# A nanobody on the helical face of a PqqD family protein

The nanobody in this study covered a mostly helical surface of its target, a PqqD family protein from Bacillota. There, a helix near the C-terminus and a short N-terminal segment presented hydrophobic side chains among asparagines and lysines.

Target sequence: MNKKDNNLLEFIPYKNLSYISDREEDNNRITIIIKRNSKIDKIILKIFRKAHKELYVHLDEIGSFIWRNIDGKKTVLNLCEVFMREHNVEQSEAINRTVYFLKILKNNKFIKFTVNR

Starting nanobody: QVQLVESGGGLVQAGGSLRLSCAASGRTSLIKAMGWFRQAPGKEREFVAAIRIKSGSTYYADSVKGRFTISRDNAKNTVYLQMNSLKPEDTAVYYCAALLNELIDPDDEEWYSYWGQGTQVTVSS

Computed backbone of the complex, before any changes:
Amino acid sequence: MNKKDNNLLEFIPYKNLSYISDREEDNNRITIIIKRNSKIDKIILKIFRKAHKELYVHLDEIGSFIWRNIDGKKTVLNLCEVFMREHNVEQSEAINRTVYFLKILKNNKFIKFTVNR
Amino acid sequence: QVQLVESGGGLVQAGGSLRLSCAASGRTSLIKAMGWFRQAPGKEREFVAAIRIKSGSTYYADSVKGRFTISRDNAKNTVYLQMNSLKPEDTAVYYCAALLNELIDPDDEEWYSYWGQGTQVTVSS
Repeated sequence: MNKKDNNLLEFIPYKNLSYISDREEDNNRITIIIKRNSKIDKIILKIFRKAHKELYVHLDEIGSFIWRNIDGKKTVLNLCEVFMREHNVEQSEAINRTVYFLKILKNNKFIKFTVNR
Repeated sequence: QVQLVESGGGLVQAGGSLRLSCAASGRTSLIKAMGWFRQAPGKEREFVAAIRIKSGSTYYADSVKGRFTISRDNAKNTVYLQMNSLKPEDTAVYYCAALLNELIDPDDEEWYSYWGQGTQVTVSS
């Protein structure tokens, strides 16, 4: 149940490290690593000896910037402000791009939200 | 940054009509869509209707199509929900909300950034 006093811009995203890890690549971009540890994944690895036990998601430069700034302390609004300043864009564009990317991350279970306390 | 104030709720007999208003103030240039959601006692909050500010495109839940109309007054930063042919099952607290993103579907409640306090609508049989 959604509470009306929980404004999205005040939510704090954090990385879902029980499900993924990440690494910085040489080209200053981030790769998100999804661990394949389900019962089905383990069966697949046994049957197909060449199957990867991990799935990789390669973020572009903009996505890598936003991901890098997800620290479990910055609110969604703070992320938008950081994006604004770094990319010299208006607040509306920063909100459009940052919030949409967070939705993608959330839907893929790469992040979760807490409320600012 | 953005404040939303609903008004126009009340008690009405089944078959009647009611018009809700949502006045936006503050940084209203950030608003990309305005939506109406409702929550009946003991139920989850649900989407009712939305309008995109730039295009004027409208969206309705199936349960209210043909009975409710969302509109806006560009000059007043105000969105209206005209509710006709009201039924007892329309009884709920109605909330106005602002979506600050052009790319997110307006029925996706989780991604709305600002919410009003809600206004009660009661439809008696």

The helical stretch ran from target Gln91 to Lys106, while target Leu8, Leu9 and Phe113 extended the surface. The binder's CDR1 met the beginning of that stretch, and CDR3 covered the rest. Residues are numbered sequentially along each chain, not by an antibody scheme.

All structures and binding effects described here were computed, not measured. Each step edited the parent sequence, meaning the best design up to that point, and was compared with it.

## 1. N101S + W111F

The CDR3 edits N101S + W111F improved predicted binding, and both were carried forward. Binder Asn101 had hydrogen-bonded to the backbone of target Asn96, and serine also bonded to that residue. Binder Phe111 kept the tryptophan's contacts with target Leu8, Leu102, Lys103, Lys106 and Phe113, losing only Val99, which binder Ile104 now touched. The binder's framework Arg45 also gained a hydrogen bond to target Asn6. This step alone could not divide the credit between the edits.

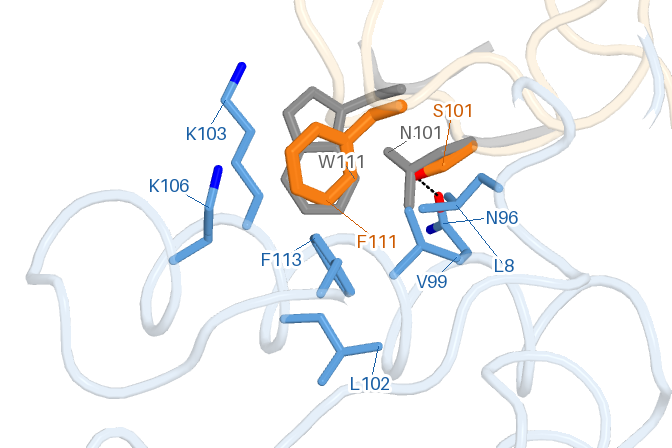
N101S + W111F beside target Leu8, Asn96, Leu102 and Phe113, with old side chains gray, new ones orange and target residues blue. The close-ups each come from a single predicted structure, whose polar contacts are dashed; the text counts only contacts that most of the models share.

## 2. F111W

Restoring tryptophan with F111W ranked lower. The larger ring regained target Val99, but the binder lost the Arg45 hydrogen bond, a salt bridge from Asp105 to target Lys103, and the contact of Glu110 with target Phe113. With Ser101 held constant, phenylalanine was preferred, perhaps because it let the surrounding interface settle more closely.

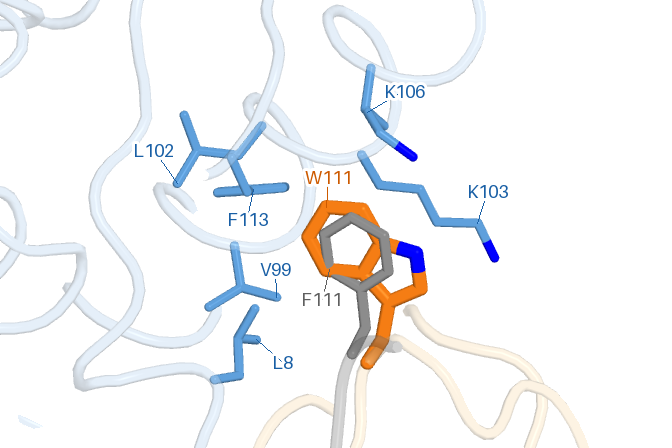
F111W among target Leu8, Val99, Leu102, Lys103, Lys106 and Phe113.

## 3. F111Y + S113Y

F111Y + S113Y was strongly disfavored by the calculation. In the parent sequence, Phe111 occupied a largely hydrophobic pocket and Ser113 lay against target Leu9. The variant could not be placed reliably on the target. A buried hydroxyl at binder position 111 or crowding at 113 could have been responsible.

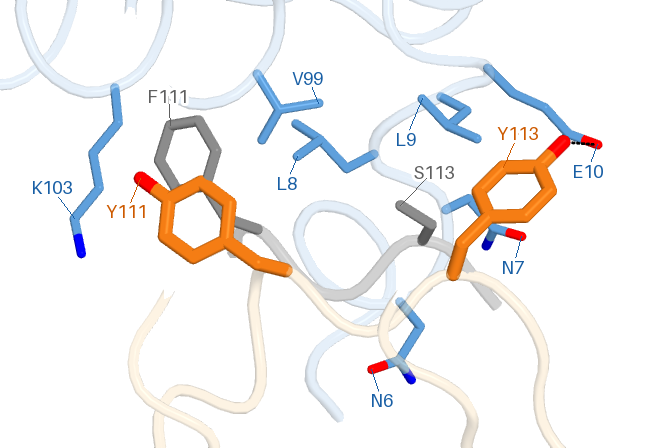
F111Y + S113Y with target Asn6 through Glu10, Val99 and Lys103.

## 4. E102V

Predicted binding was essentially unchanged by E102V, so the parent sequence kept glutamate. Both residues at this CDR3 position hydrogen-bonded to target Asn96 through their backbone, which probably explains why exchanging a charged side chain for a nonpolar one mattered little.

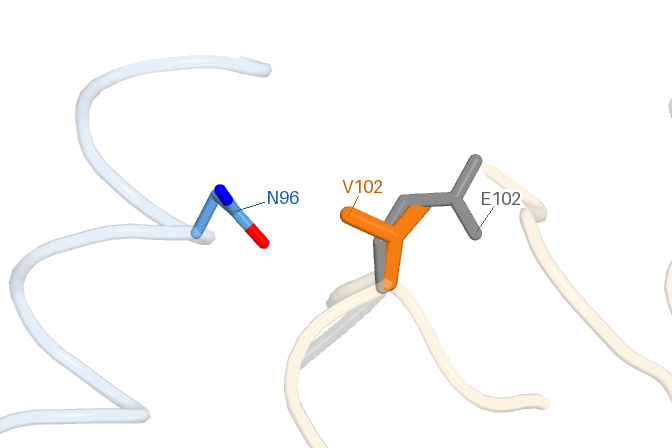
E102V next to target Asn96.

## 5. L100E

L100E came out far behind in the prediction. Leu100, in the binder's CDR3, had rested against target Ile95. The variant bound in a different pose, with its Glu100 making a backbone hydrogen bond to target Ser21 and a salt bridge to target Lys35. A charge was probably hard to accommodate beside isoleucine, and new polar contacts elsewhere did not compensate.

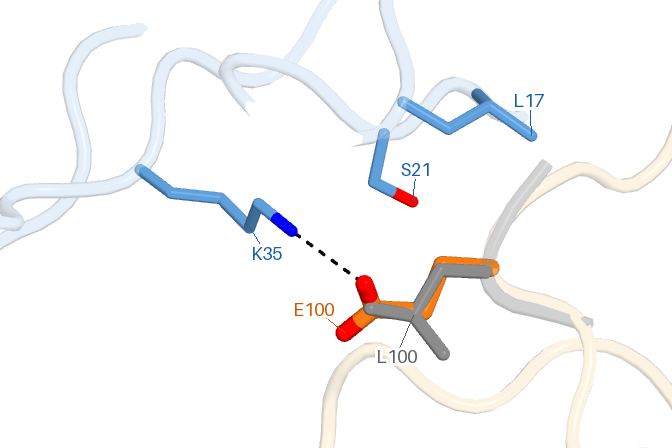
L100E near target Leu17, Ser21 and Lys35, with the old binder laid onto the variant's pose.

## 6. S113A

The calculation favored S113A, which entered the parent sequence. Binder Ser113 had contacted target Leu9, whereas alanine only grazed target Asn7, Leu8 and Leu9. The gains lay nearby: binder Leu100 reached target Leu9, and binder Phe111 reached target Val99. Removing the hydroxyl may have allowed closer hydrophobic packing, outweighing the loss of the binder's Asp105 salt bridge and its Trp115 contacts with target Asn7.

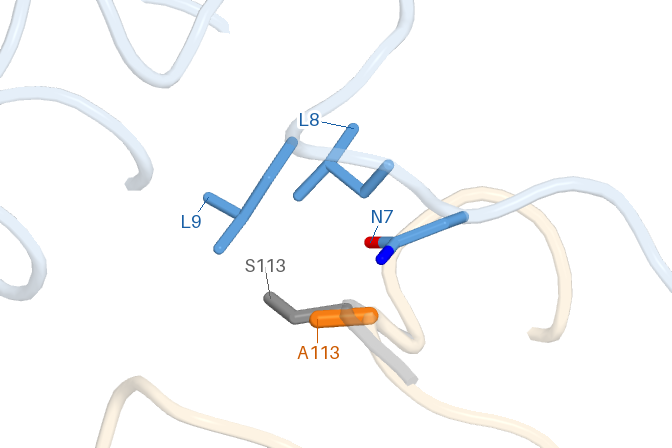
S113A beside target Asn7, Leu8 and Leu9.

## 7. D108Y

With D108Y, predicted binding was sharply reduced. Asp108 of the binder's CDR3 had formed a salt bridge with target Lys103, and the variant had no dependable binding pose. Tyrosine both removed the charge and added bulk, so either change might have contributed.

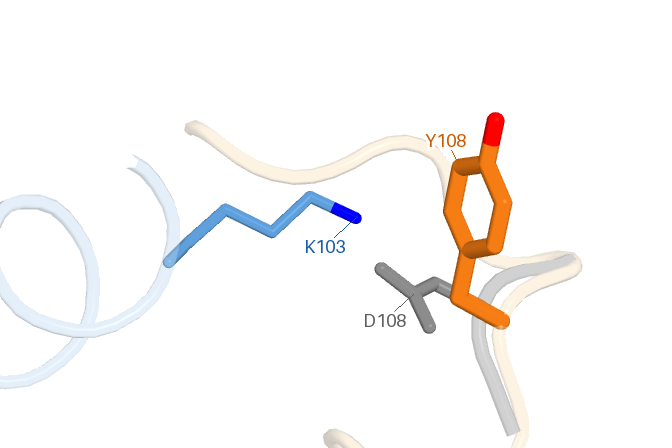
D108Y near target Lys103, with the variant laid onto the parent's pose.

## 8. S101Y

S101Y ranked far lower than the parent sequence. Binder Ser101 had hydrogen-bonded to both the backbone and side chain of target Asn96 while touching target Val99. No convincing arrangement emerged with tyrosine, plausibly because a site so close to the helix had no room for a ring.

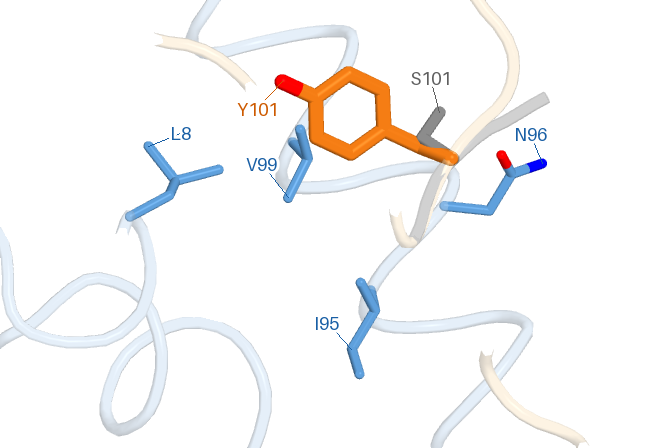
S101Y overlaid on the parent's pose, with target Leu8, Ile95, Asn96 and Val99.

## 9. A113M

A113M was expected to hurt binding. Unlike alanine, binder Met113 packed against target Leu8, Leu9, Ile95 and Val99, and its backbone bonded to target Asn7. The binder's Asp105 salt bridge also returned. However, binder Leu100 lost target Leu9, and binder Ser101 lost target Val99. Methionine seemed to compete for surface that its neighbors already covered, a reminder that added contacts can come at another residue's expense.

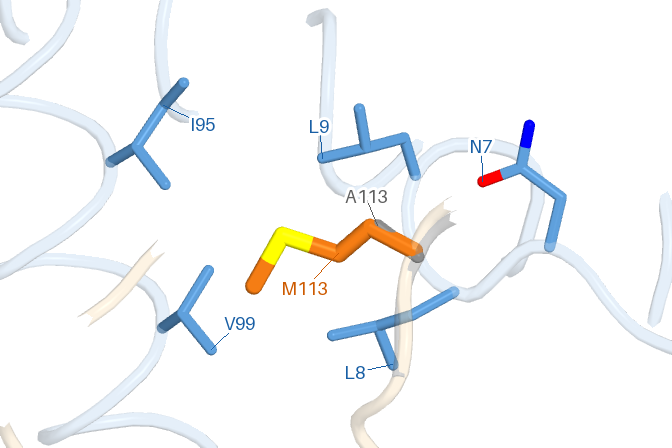
A113M among target Asn7, Leu8, Leu9, Ile95 and Val99.

## 10. R27Y + A113M

R27Y + A113M fell far behind in the prediction. In CDR1, Arg27 had hydrogen-bonded to target Gln91; tyrosine found no lasting contact, and binder Leu30 also lost touch with Gln91. Binder Met113 repeated its hydrophobic contacts, without the backbone bond. Since A113M alone had cost less on the same parent, R27Y probably added to the penalty.

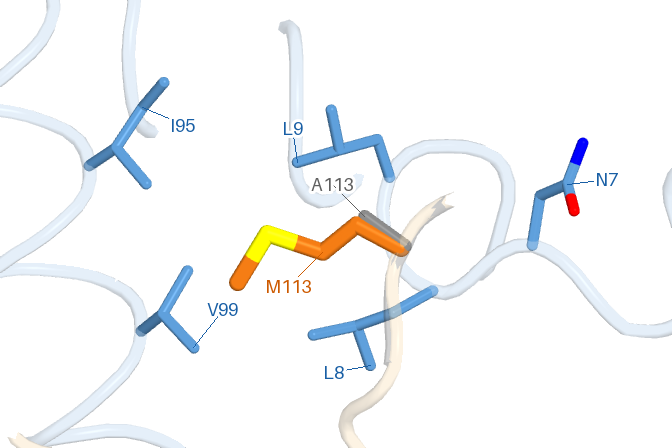
A113M in the double variant, with target Asn7, Leu8, Leu9, Ile95 and Val99.

## 11. F111E + Y114Q

The pair F111E + Y114Q greatly reduced predicted binding. Binder Phe111 had filled its pocket and binder Tyr114 had covered target Leu9, but the variant's placement was uncertain. Burying a carboxylate among leucines would be costly, although the two edits' effects could not be separated.

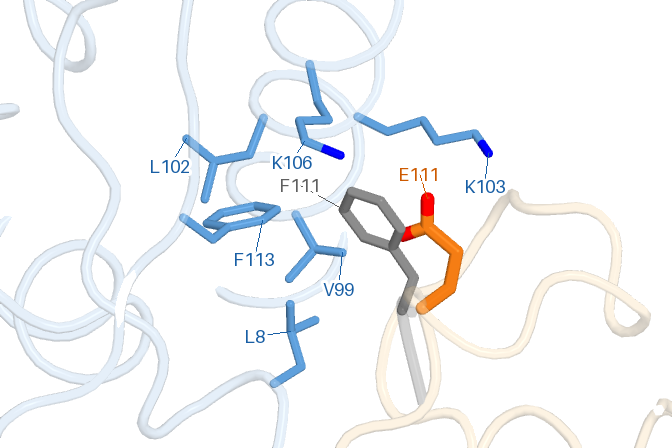
F111E overlaid on the parent's pose, with target Leu8, Val99, Leu102, Lys103, Lys106 and Phe113.

## 12. F111W

F111W, now made on the parent sequence carrying Ala113, was again disfavored by the calculation. Tryptophan touched the same target residues as phenylalanine. Around it, binder Ser101 lost target Val99, binder Glu110 lost target Phe113, and the backbone-to-backbone hydrogen bond between binder Tyr112 and target Leu8 disappeared. As in step 2, the larger ring appeared to disturb other contacts.

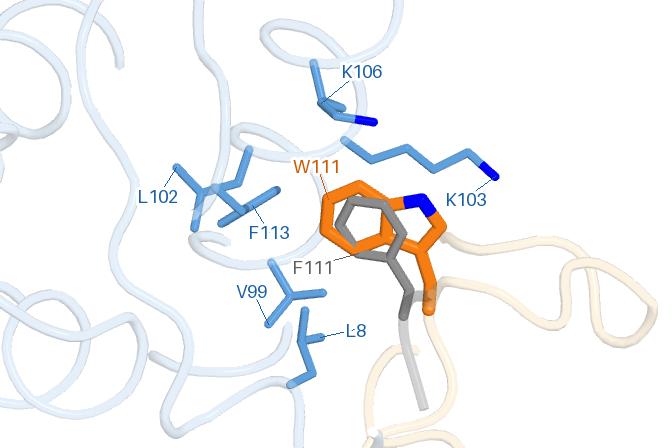
F111W against target Leu8, Val99, Leu102, Lys103, Lys106 and Phe113.

## 13. L103F + Y112L

L103F + Y112L ranked much lower. Binder Leu103 had lain against target Asn96 and Tyr100, and binder Tyr112 had bonded to the backbone of target Leu8. The nanobody now adopted another pose: its Phe103 met target residues including Asp60, Ile62 and Tyr100, and its Leu112 met target Val57, Ile104, Asn108 and Phe110. With the interface rearranged, neither CDR3 edit could be blamed individually.

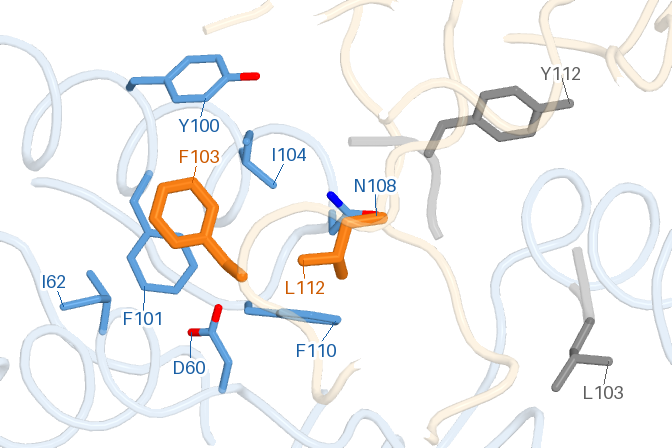
L103F + Y112L near target Asp60, Ile62, Tyr100 and Phe110, with the old binder laid onto the variant's pose.

## 14. D108S

Predicted binding was reduced by D108S. Serine hardly reached target Lys103, the aspartate's salt-bridge partner, and binder Phe111 lost target Val99. Binder Asp105 paired with the lysine instead, without making up the difference. Together with step 7, this suggested that the charge at binder position 108 was useful and that tyrosine's bulk had carried a further cost.

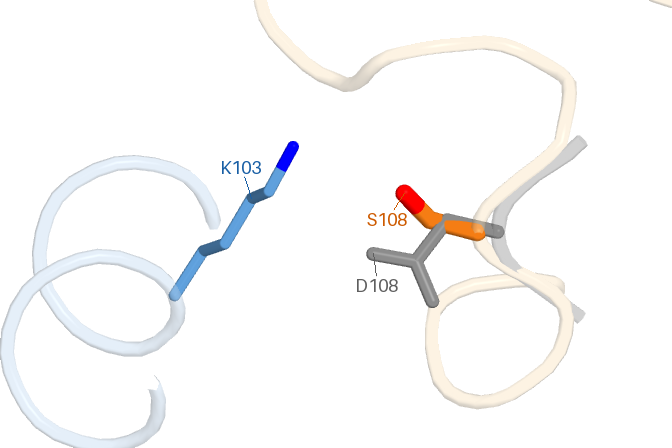
D108S beside target Lys103.

## 15. L100N

L100N was expected to hurt binding severely. Binder Leu100 had spanned target Leu9 and Ile95, and asparagine yielded no trustworthy model of the complex. Asparagine is neutral and close to leucine in size, so this result and step 5 together pointed to a need for hydrophobic character.

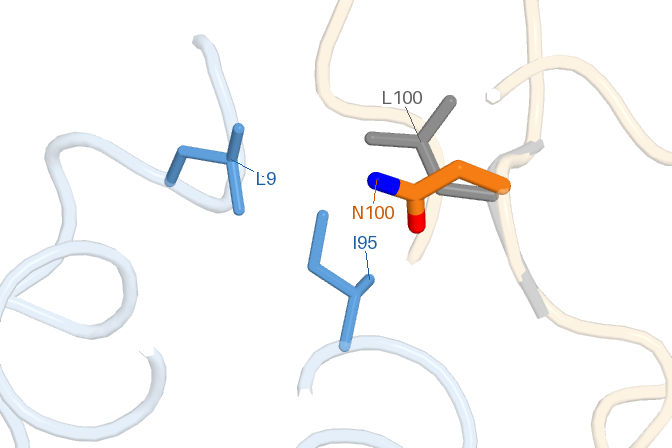
L100N overlaid on the parent's pose, with target Leu9 and Ile95.

## 16. L103S + F111W

The calculation heavily disfavored L103S + F111W. Binder Ser103 still touched target Tyr100 and exchanged packing against target Asn96 for hydrogen bonds. Binder Trp111 kept the pocket contacts, but the binder's Tyr112 and Trp115 lost hydrogen bonds to target Leu8 and Asn6, respectively. The drop exceeded that of F111W alone, suggesting that new polar bonds were a poor substitute for leucine's nonpolar surface.

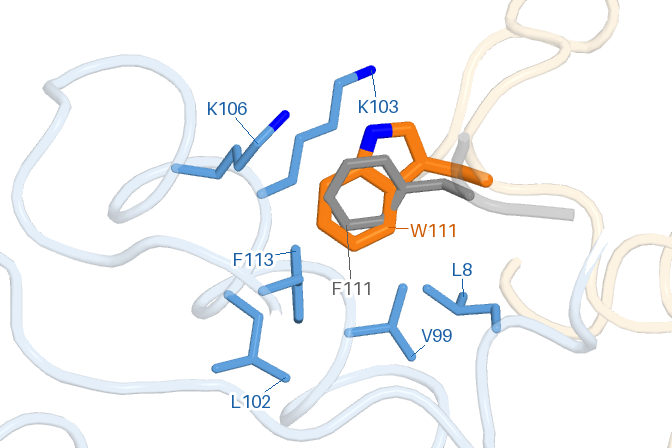
F111W in the double variant, with target Leu8, Val99, Leu102, Lys103, Lys106 and Phe113.

## 17. L103Y

L103Y came out ahead in the prediction and joined the parent sequence. Tyrosine lay against target Asn96 and Tyr100, just as leucine had, so the contacts alone did not explain the gain. A flat ring may have fitted the amide and the neighboring aromatic side chain better.

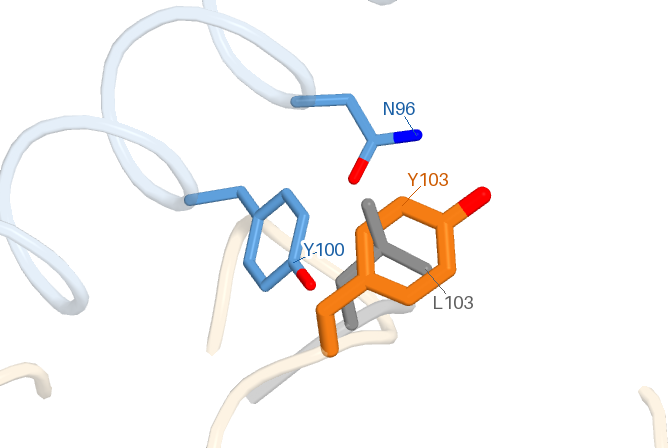
L103Y against target Asn96 and Tyr100.

## 18. E102G

E102G ranked lower and was not kept. In this parent sequence, Glu102 hydrogen-bonded to target Asn96 through both backbone and side chain, and glycine retained only the backbone bond. Valine, which also cannot form the side-chain bond, had been tolerated in an earlier parent, so glycine's added flexibility may have contributed.

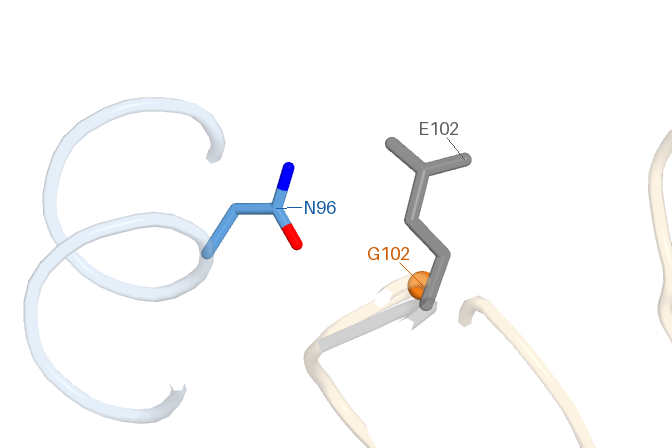
E102G next to target Asn96.

## What the target wants from a binder

The best design came from step 17 and carried N101S + L103Y + W111F + S113A. It ranked far higher than the starting nanobody, and its interface was predicted with confidence.

Final sequence: QVQLVESGGGLVQAGGSLRLSCAASGRTSLIKAMGWFRQAPGKEREFVAAIRIKSGSTYYADSVKGRFTISRDNAKNTVYLQMNSLKPEDTAVYYCAALLSEYIDPDDEEFYAYWGQGTQVTVSS

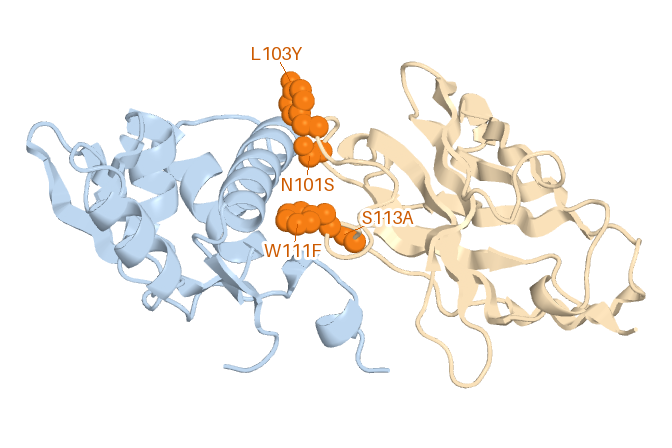
The whole final complex, with the target pale blue, the binder pale orange and side chains that differ from the start as orange spheres.

The predictions favored a hydrophobic center supplied by CDR3. Binder position 111 fared best with phenylalanine, in the pocket lined by target Leu8, Val99, Leu102 and Phe113. Leucine suited binder position 100, between target Leu9 and Ile95, and tyrosine suited binder position 103, against target Tyr100. Small residues fitted between these anchors: binder Ser101 beside target Asn96, and binder Ala113 beside the target's N-terminal segment.

Around that center, the predictions favored keeping binder Asp108 opposite target Lys103 and, less directly, binder Arg27 opposite target Gln91. Binder Glu110 paired with target Lys106 but was never edited. Binder position 102 accepted glutamate or valine.

The calculations argued against polar or charged residues at binder position 100, tyrosine at 101, glycine at 102, loss of the charge at 108, tryptophan at 111 and methionine at 113. On this surface, they preferred side chains that filled their own site while leaving their neighbors' contacts intact.